# Tuning a nanobody against a YafQ family toxin

The target is a type II toxin-antitoxin system YafQ family toxin from Campylobacterales.

Target sequence: MLKLKIENSFKRDVKIAYKQGLKQDEIEPIIHKLLSQELLEPKYKDHKLQGDLKDFRECHIKPDLLLIYQVKQDSLHLVRIGSHSHLFK

Starting nanobody, numbered sequentially rather than by an antibody scheme: EVQLVESGGGLVQAGGSLRLSCAASGFTIDDYYIGWYRQAPGKQRVVVASIYDIVYTYYPDSVKGRFTISRDNAKNTVYLQMNSLKPEDTAVYYCAKAEDSDSDIDHWGQGTQVTVSS

Structure prediction before any mutation:
């Protein structure tokens, strides 16, 4: 089971997402699956990013809420969470 | 000033339940890892639950399924619901605050005694 590392950028992002209605039961099960290195269900559209972000992965917590994360050695790094426009503007 | 104040400890028969509370002041609990630790006589403090806001909860196998950590951000309070208690759960229970999951504990509460009798 991987170690969890929460980046400062994610800490700021998740407060915004919480105020916009993100609930624990929408995100926590996904985090547990990632820590166990289990495949996410197809609806989460988990995939590698490309270009400058090729070392990162993205999945859709909700249709309009993206999680950006990275697995390094024995750690899961939560990097960003937010809408596409918020993260890539 | 950062403070963590535990309450809810006591004497309970095996198989019983207790709910511990950790009232925090001087910081907001959703910015930090908050954990429950316990220390039995002559032993080291060990984690029994931790939480980071809405993102993540952790339990060691010894308590998984029996203990539940939760938070109420409006009251700035973290709880530990302990069910199906066993004599080996007897310990002083501490609330603790940390910046990251693998960082040193910033602050400890004073502790609350839990005693589980046969």
């Amino acid at each position: 089971m991987l170690k969890l590392k929460i980046e400062n950028s994610f800490k700021r992002d998740v407060k915004i997402a919480y105020k916009q209605g993100l609930k624990q039961d929408e995100i926590e099960p996904i985090i547990h699956k990632l820590l166990s290195q289990e495949l996410l269900e197809p609806k989460y559209k988990d995939h590698k990013l490309q270009g400058d972000l090729k070392d990162f992965r993205e999945c859709h917590i909700k249709p309009d809420l993206l999680l950006i994360y990275q697995v390094k050695q024995d750690s899961l790094h939560l990097v960003r969470i937010g809408s596409h426009s918020h993260l890539f503007k | 000033e950062v403070q963590l104040v535990e309450s809810g400890g006591g004497l309970v028969q095996a198989g019983g339940s207790l709910r511990l509370s950790c009232a925090a002041s001087g910081f907001t609990i959703d910015d930090y890892y908050i954990g429950w630790y316990r220390q039995a006589p002559g032993k080291q403090r060990v984690v029994v639950a931790s939480i980071y806001d809405i993102v993540y909860t952790y339990y060691p196998d010894s308590v998984k399924g029996r203990f539940t950590i939760s938070r109420d951000n409006a009251k700035n309070t973290v709880y530990l619901q302990m069910n199906s208690l066993k004599p080996e759960d007897t310990a002083v229970y501490y609330c603790a605050k940390a910046e990251d999951s693998d960082s040193d504990i910033d602050h400890w509460g004073q502790g609350t005694q839990v005693t589980v009798s046969s």

All structures and outcomes here are computed predictions, and none has been confirmed by experiment.

## CDR1 and the target's N-terminal strand

Q: What does Y33F do in the binder's CDR1?

A: It is expected to help greatly. Tyr33 only grazes the target's Leu4 and Ile6, whereas Phe33 packs against both. Removing the hydroxyl probably lets the ring settle onto this nonpolar patch. Binder Tyr52 loses contact with target Lys11, and binder Ile54 with target Val14, yet this candidate becomes the current lead.

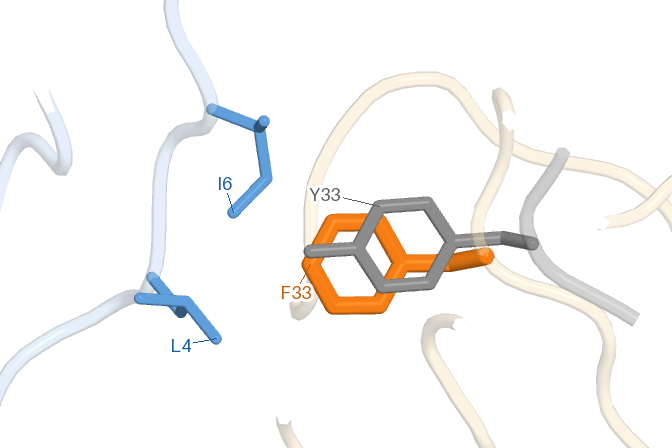
Y33F beside target Leu4 and Ile6, with the old side chain in gray, the new one in orange and target residues in blue. These views use one predicted model apiece and draw its polar contacts as dashes; some don't hold up in repeat predictions, and the text doesn't count them.

## CDR2 and the surface around target Tyr18

Q: How do D53N and I54G fare together?

A: The pair is expected to hurt. Binder Ile54 rests against the target's Tyr18, Leu22, Gln24 and Ile27, spanning two helices and the loop between them, while Gly54 only skims that surface. Asn53 adds a backbone hydrogen bond with target Tyr18, apparently too little to replace the lost packing.

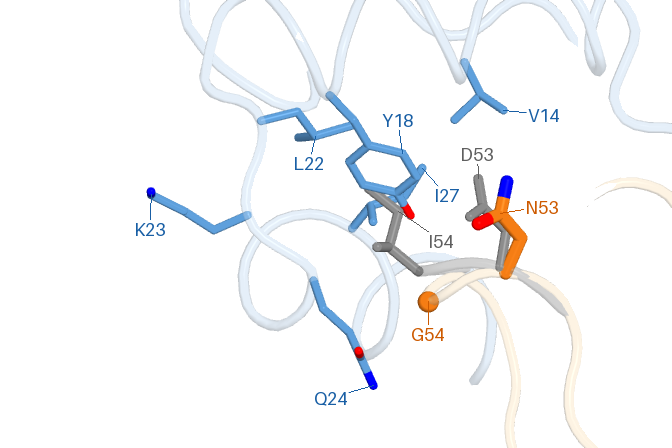
D53N and I54G near target Tyr18, Leu22, Gln24 and Ile27.

Q: What about I54N with D102Q in CDR3?

A: This candidate is expected to hurt badly. Asn54 makes a backbone hydrogen bond with target Tyr18 but gives up Leu22 and Ile27. Gln102 loses Asp102's salt bridge to target Lys3, and neighboring CDR3 contacts rearrange. This comparison alone cannot divide the blame.

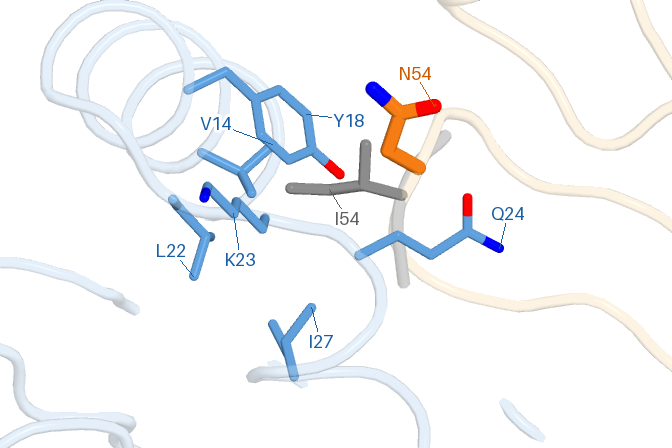
I54N among target Tyr18, Leu22, Gln24 and Ile27.

Q: What happens when I54G is paired with T57R?

A: Together they are expected to hurt. Gly54 again sheds the isoleucine's packing, though it forms a backbone hydrogen bond with target Tyr18. Arg57 trades threonine's hydrogen bonds to target Glu28 for a salt bridge and keeps the backbone bond with His32. The new charge pair does not rescue the combination.

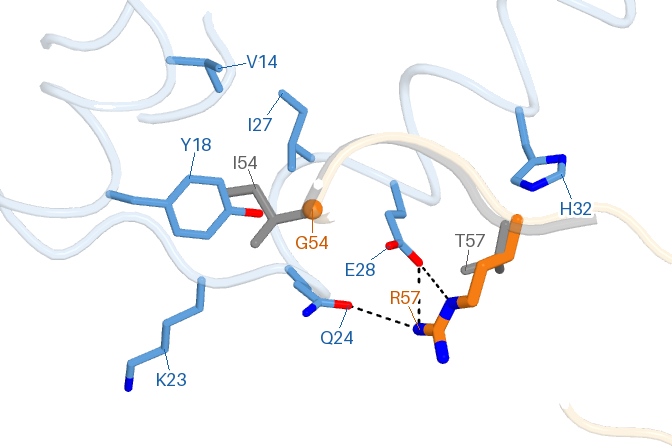
I54G and T57R with target Tyr18, Gln24, Glu28 and His32.

Q: And I54N by itself?

A: Even alone, it is expected to hurt severely. Asn54 keeps target Tyr18 and Gln24 and adds a backbone hydrogen bond, but loses Leu22 and Ile27. A polar amide seems a poor match for those hydrocarbon side chains, and it could account for much of the earlier loss with D102Q.

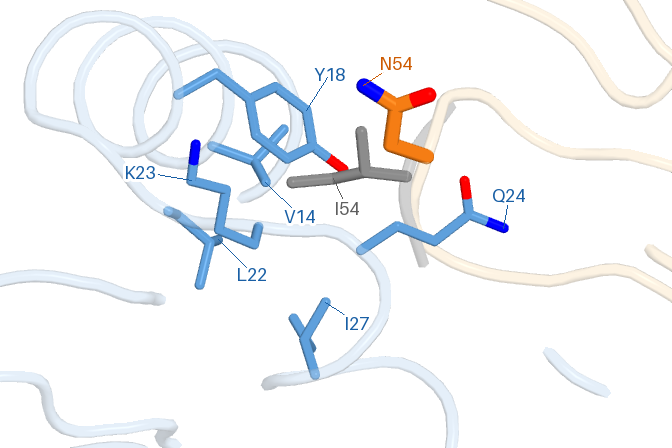
I54N facing target Tyr18, Leu22, Gln24 and Ile27.

## The target's strand and nearby lysines

Q: What comes of F33M plus D100I?

A: They are expected to hurt a great deal. In the current lead, Phe33 covers target Leu4 and Ile6, and Asp100 forms a salt bridge with target Lys5. The candidate removes both the ring and the charge, but it cannot be placed reliably on the target, so its contacts are unknown.

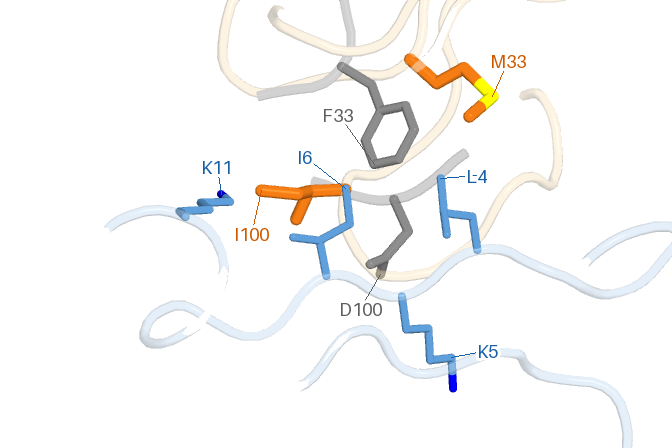
F33M and D100I near target Leu4, Lys5 and Ile6.

Q: How does T28D in CDR1 compare?

A: It is expected to make little difference. Thr28 has no stable partner, while Asp28 forms a salt bridge with target Lys15. Binder Asp31 already pairs with that lysine, which may limit the value of a second acid. The current lead keeps Thr28.

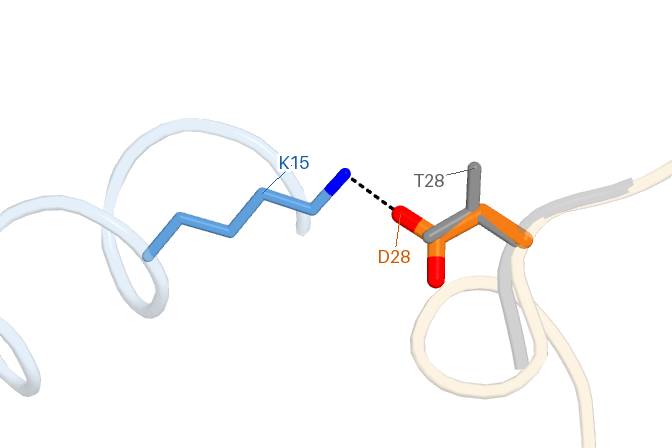
T28D next to target Lys15.

Q: What follows from Y52R with E99D?

A: This pairing is expected to hurt sharply. Arg52 retains tyrosine's contact with target Ile6 and hydrogen-bonds to the Leu4 backbone, but the shorter Asp99 loses Glu99's salt bridge to target Lys11. The nanobody also shifts, separating its Asp31 from target Lys11 and Lys15, and its Phe33 from target Ile6. New contacts, including a salt bridge from binder Asp53 to target Lys11, apparently fail to compensate.

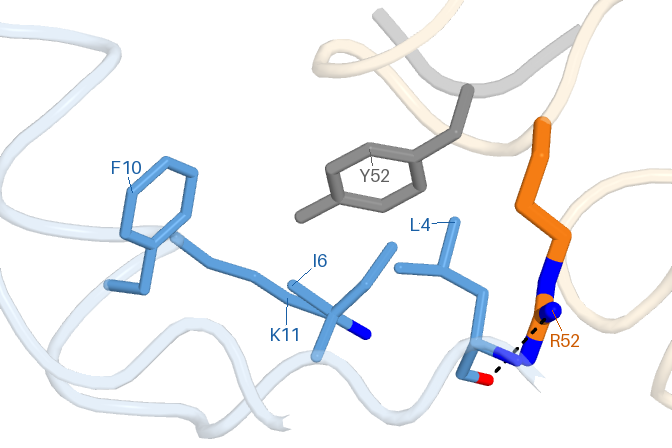
Y52R with target Leu4, Ile6, Phe10 and Lys11.

Q: Where do D31W and Y52T leave the design?

A: They are expected to hurt it heavily. Asp31 had a salt bridge to target Lys15 and a backbone hydrogen bond with Lys11, while Tyr52 lay against target Ile6. No dependable arrangement emerges for the new complex. Losing the acid, adding tryptophan's bulk or removing the tyrosine ring could each contribute.

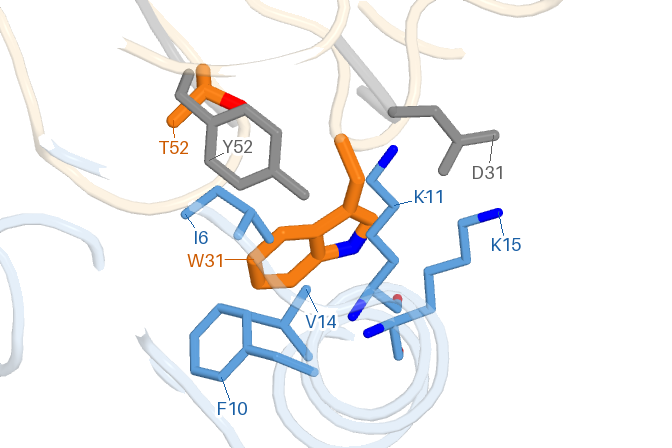
D31W and Y52T laid onto the current lead's pose, near target Ile6, Lys11 and Lys15.

## Around target Tyr18, Leu22 and Ile27

Q: What is the effect of D31E with I54Y?

A: The combination is expected to hurt. Glu31 preserves the aspartate's bonds to target Lys11 and Lys15. Tyr54 holds target Tyr18 and Gln24 but loses Leu22 and Ile27, while binder Asp53 gains contacts with target Tyr18. The lost packing is the likelier cause, though neither mutation is tested alone.

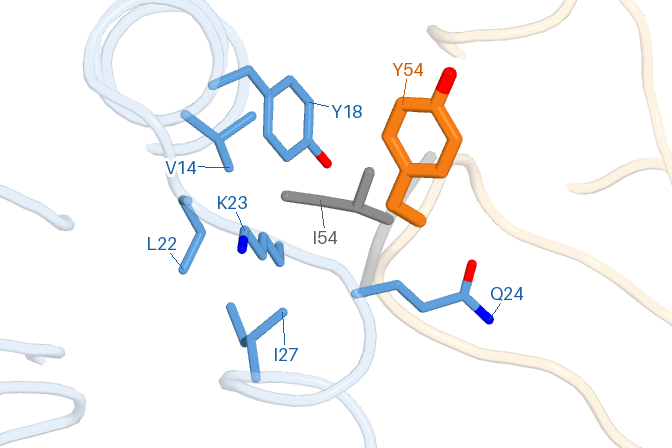
I54Y beside target Tyr18, Leu22, Gln24 and Ile27.

Q: How about I54L, which swaps one isomer for another?

A: Leucine is expected to hurt. It meets target Tyr18 and Gln24, but no longer Leu22 or Ile27. Since the two isomers are similarly hydrophobic, isoleucine's advantage probably lies in its shape, with the branch close to the backbone.

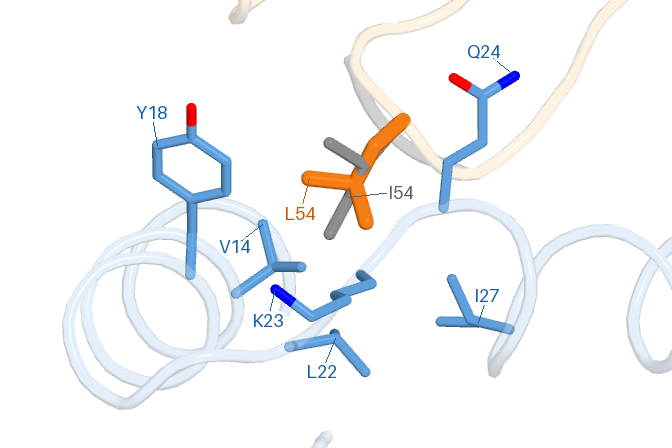
I54L near target Tyr18, Leu22, Gln24 and Ile27.

Q: What if D53S accompanies I54G?

A: These mutations are expected to hurt. Asp53 only brushes target Val14, and Ser53 finds no lasting partner. Gly54 exchanges isoleucine's packing for a backbone hydrogen bond with target Tyr18, which likely explains the decline even though binder Tyr52 regains target Lys11.

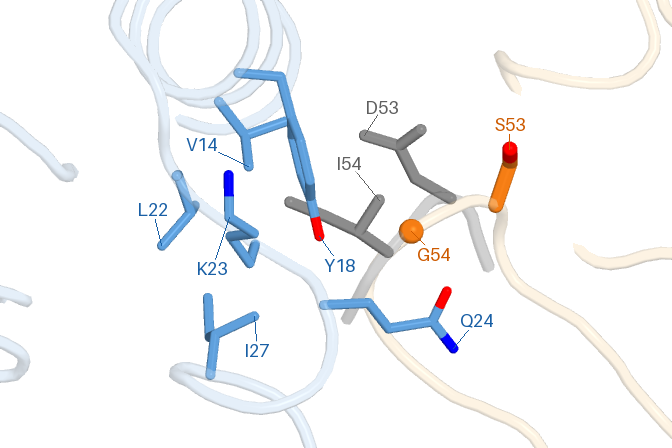
D53S and I54G with target Val14, Tyr18, Leu22 and Ile27.

## The target's first helix and its neighbors

Q: What do Y52F and S103G bring?

A: They are expected to help. Phe52 keeps tyrosine's contact with target Ile6 and also leans on Lys11, whose long hydrocarbon stem can suit a nonpolar ring. Binder position 103 has no consistent target contact before or after. That points toward Phe52, although glycine could affect the CDR3 loop indirectly. Both mutations join Y33F in the current lead.

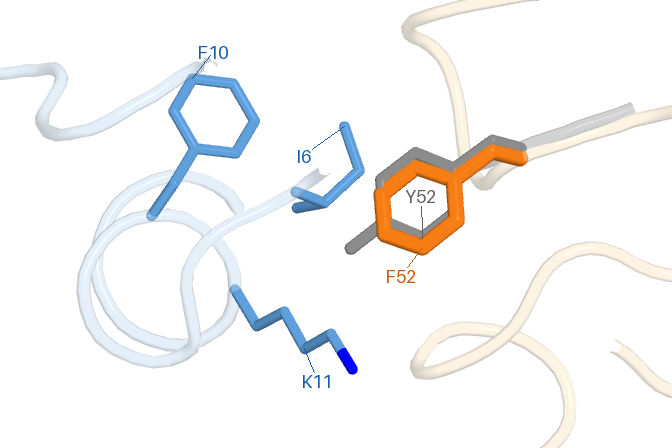
Y52F beside target Ile6, Phe10 and Lys11.

Q: What does F52I do at the same position?

A: It is expected to hurt greatly. Phe52 sits against target Ile6 and Lys11, whereas with Ile52 the nanobody has no reliable predicted placement. Hydrophobicity alone seems insufficient here, and the ring's reach and flat face may be what matter.

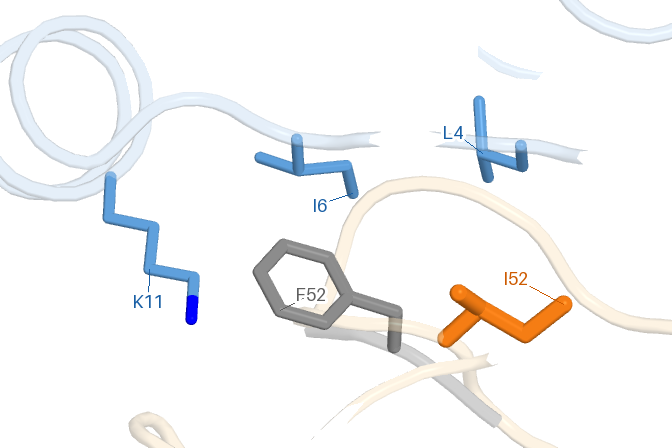
F52I near target Leu4, Ile6 and Lys11.

Q: How does V55M fare alongside D102W?

A: The two are expected to hurt badly. Met55 keeps valine's contacts with target Phe10 and Ile31 and adds Val14 and Ile27. Trp102 lies against target Lys3, as Asp102 does. These contacts do not explain the decline, though crowding at position 55 or the loss of an acid beside a lysine might.

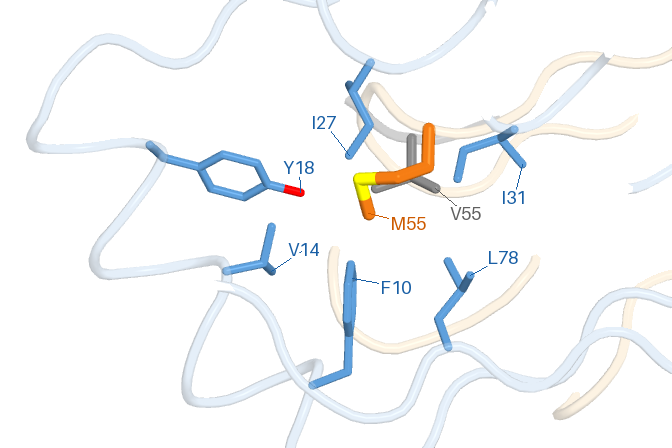
V55M among target Phe10, Val14, Ile27 and Ile31.

Q: What results from combining T28D and D53S?

A: This candidate is expected to help. Asp28 gains the salt bridge to target Lys15 that threonine lacks, and Ser53 grazes target Val14 much as Asp53 does. T28D alone was neutral in an earlier lead, so the benefit may come from D53S or from the combination, perhaps by moving a negative charge to where it has a partner. Both mutations are carried forward.

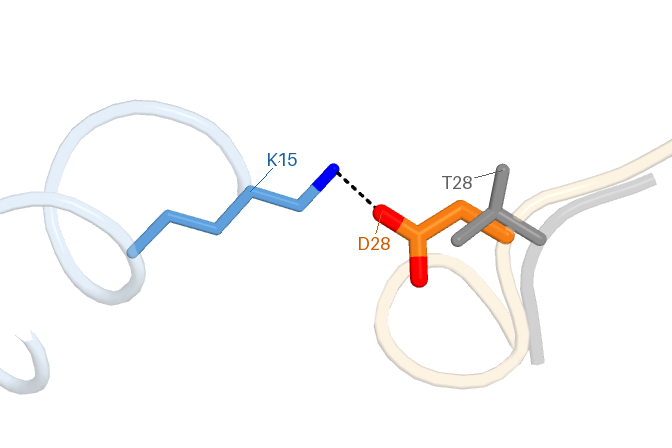
T28D alongside target Lys15.

## The whole interface

The best design overall carries T28D, Y33F, Y52F, D53S and S103G. Together they are expected to help greatly relative to the start, and the interface is predicted with confidence.

Final sequence: EVQLVESGGGLVQAGGSLRLSCAASGFDIDDYFIGWYRQAPGKQRVVVASIFSIVYTYYPDSVKGRFTISRDNAKNTVYLQMNSLKPEDTAVYYCAKAEDSDGDIDHWGQGTQVTVSS

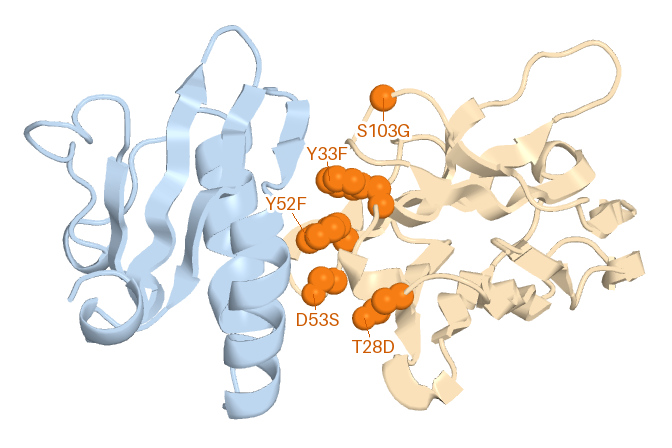
The final complex, with the target in pale blue, the binder in pale orange and side chains that differ from the start as orange spheres.

The predictions favor phenylalanine at binder positions 33 and 52, together covering target Leu4, Ile6 and Lys11. At position 54 they favor isoleucine, the only residue tried there that packs against target Leu22 and Ile27 as well as Tyr18 and Gln24. The best design also retains a compact Val55 against target Phe10 and Ile31, Tyr56 (never varied) against target Leu4, His32 and Leu35, and Thr57 hydrogen-bonded to target Glu28 and His32.

Around this core, the favored design matches acids to lysines. Binder Asp28 and Asp31 pair with target Lys15, and binder Glu99, Asp100 and Asp102 pair with target Lys11, Lys5 and Lys3, respectively. Binder Ser101 hydrogen-bonds to the backbone of target Leu4.

The predictions argue against replacing Ile54, even with leucine, and against removing the ring at position 52. Paired mutations also suggest caution about giving up Phe33, enlarging Val55 or stripping out the lysine-facing acids. On this target, an added hydrogen bond or salt bridge appears a poor trade for well-fitted nonpolar packing.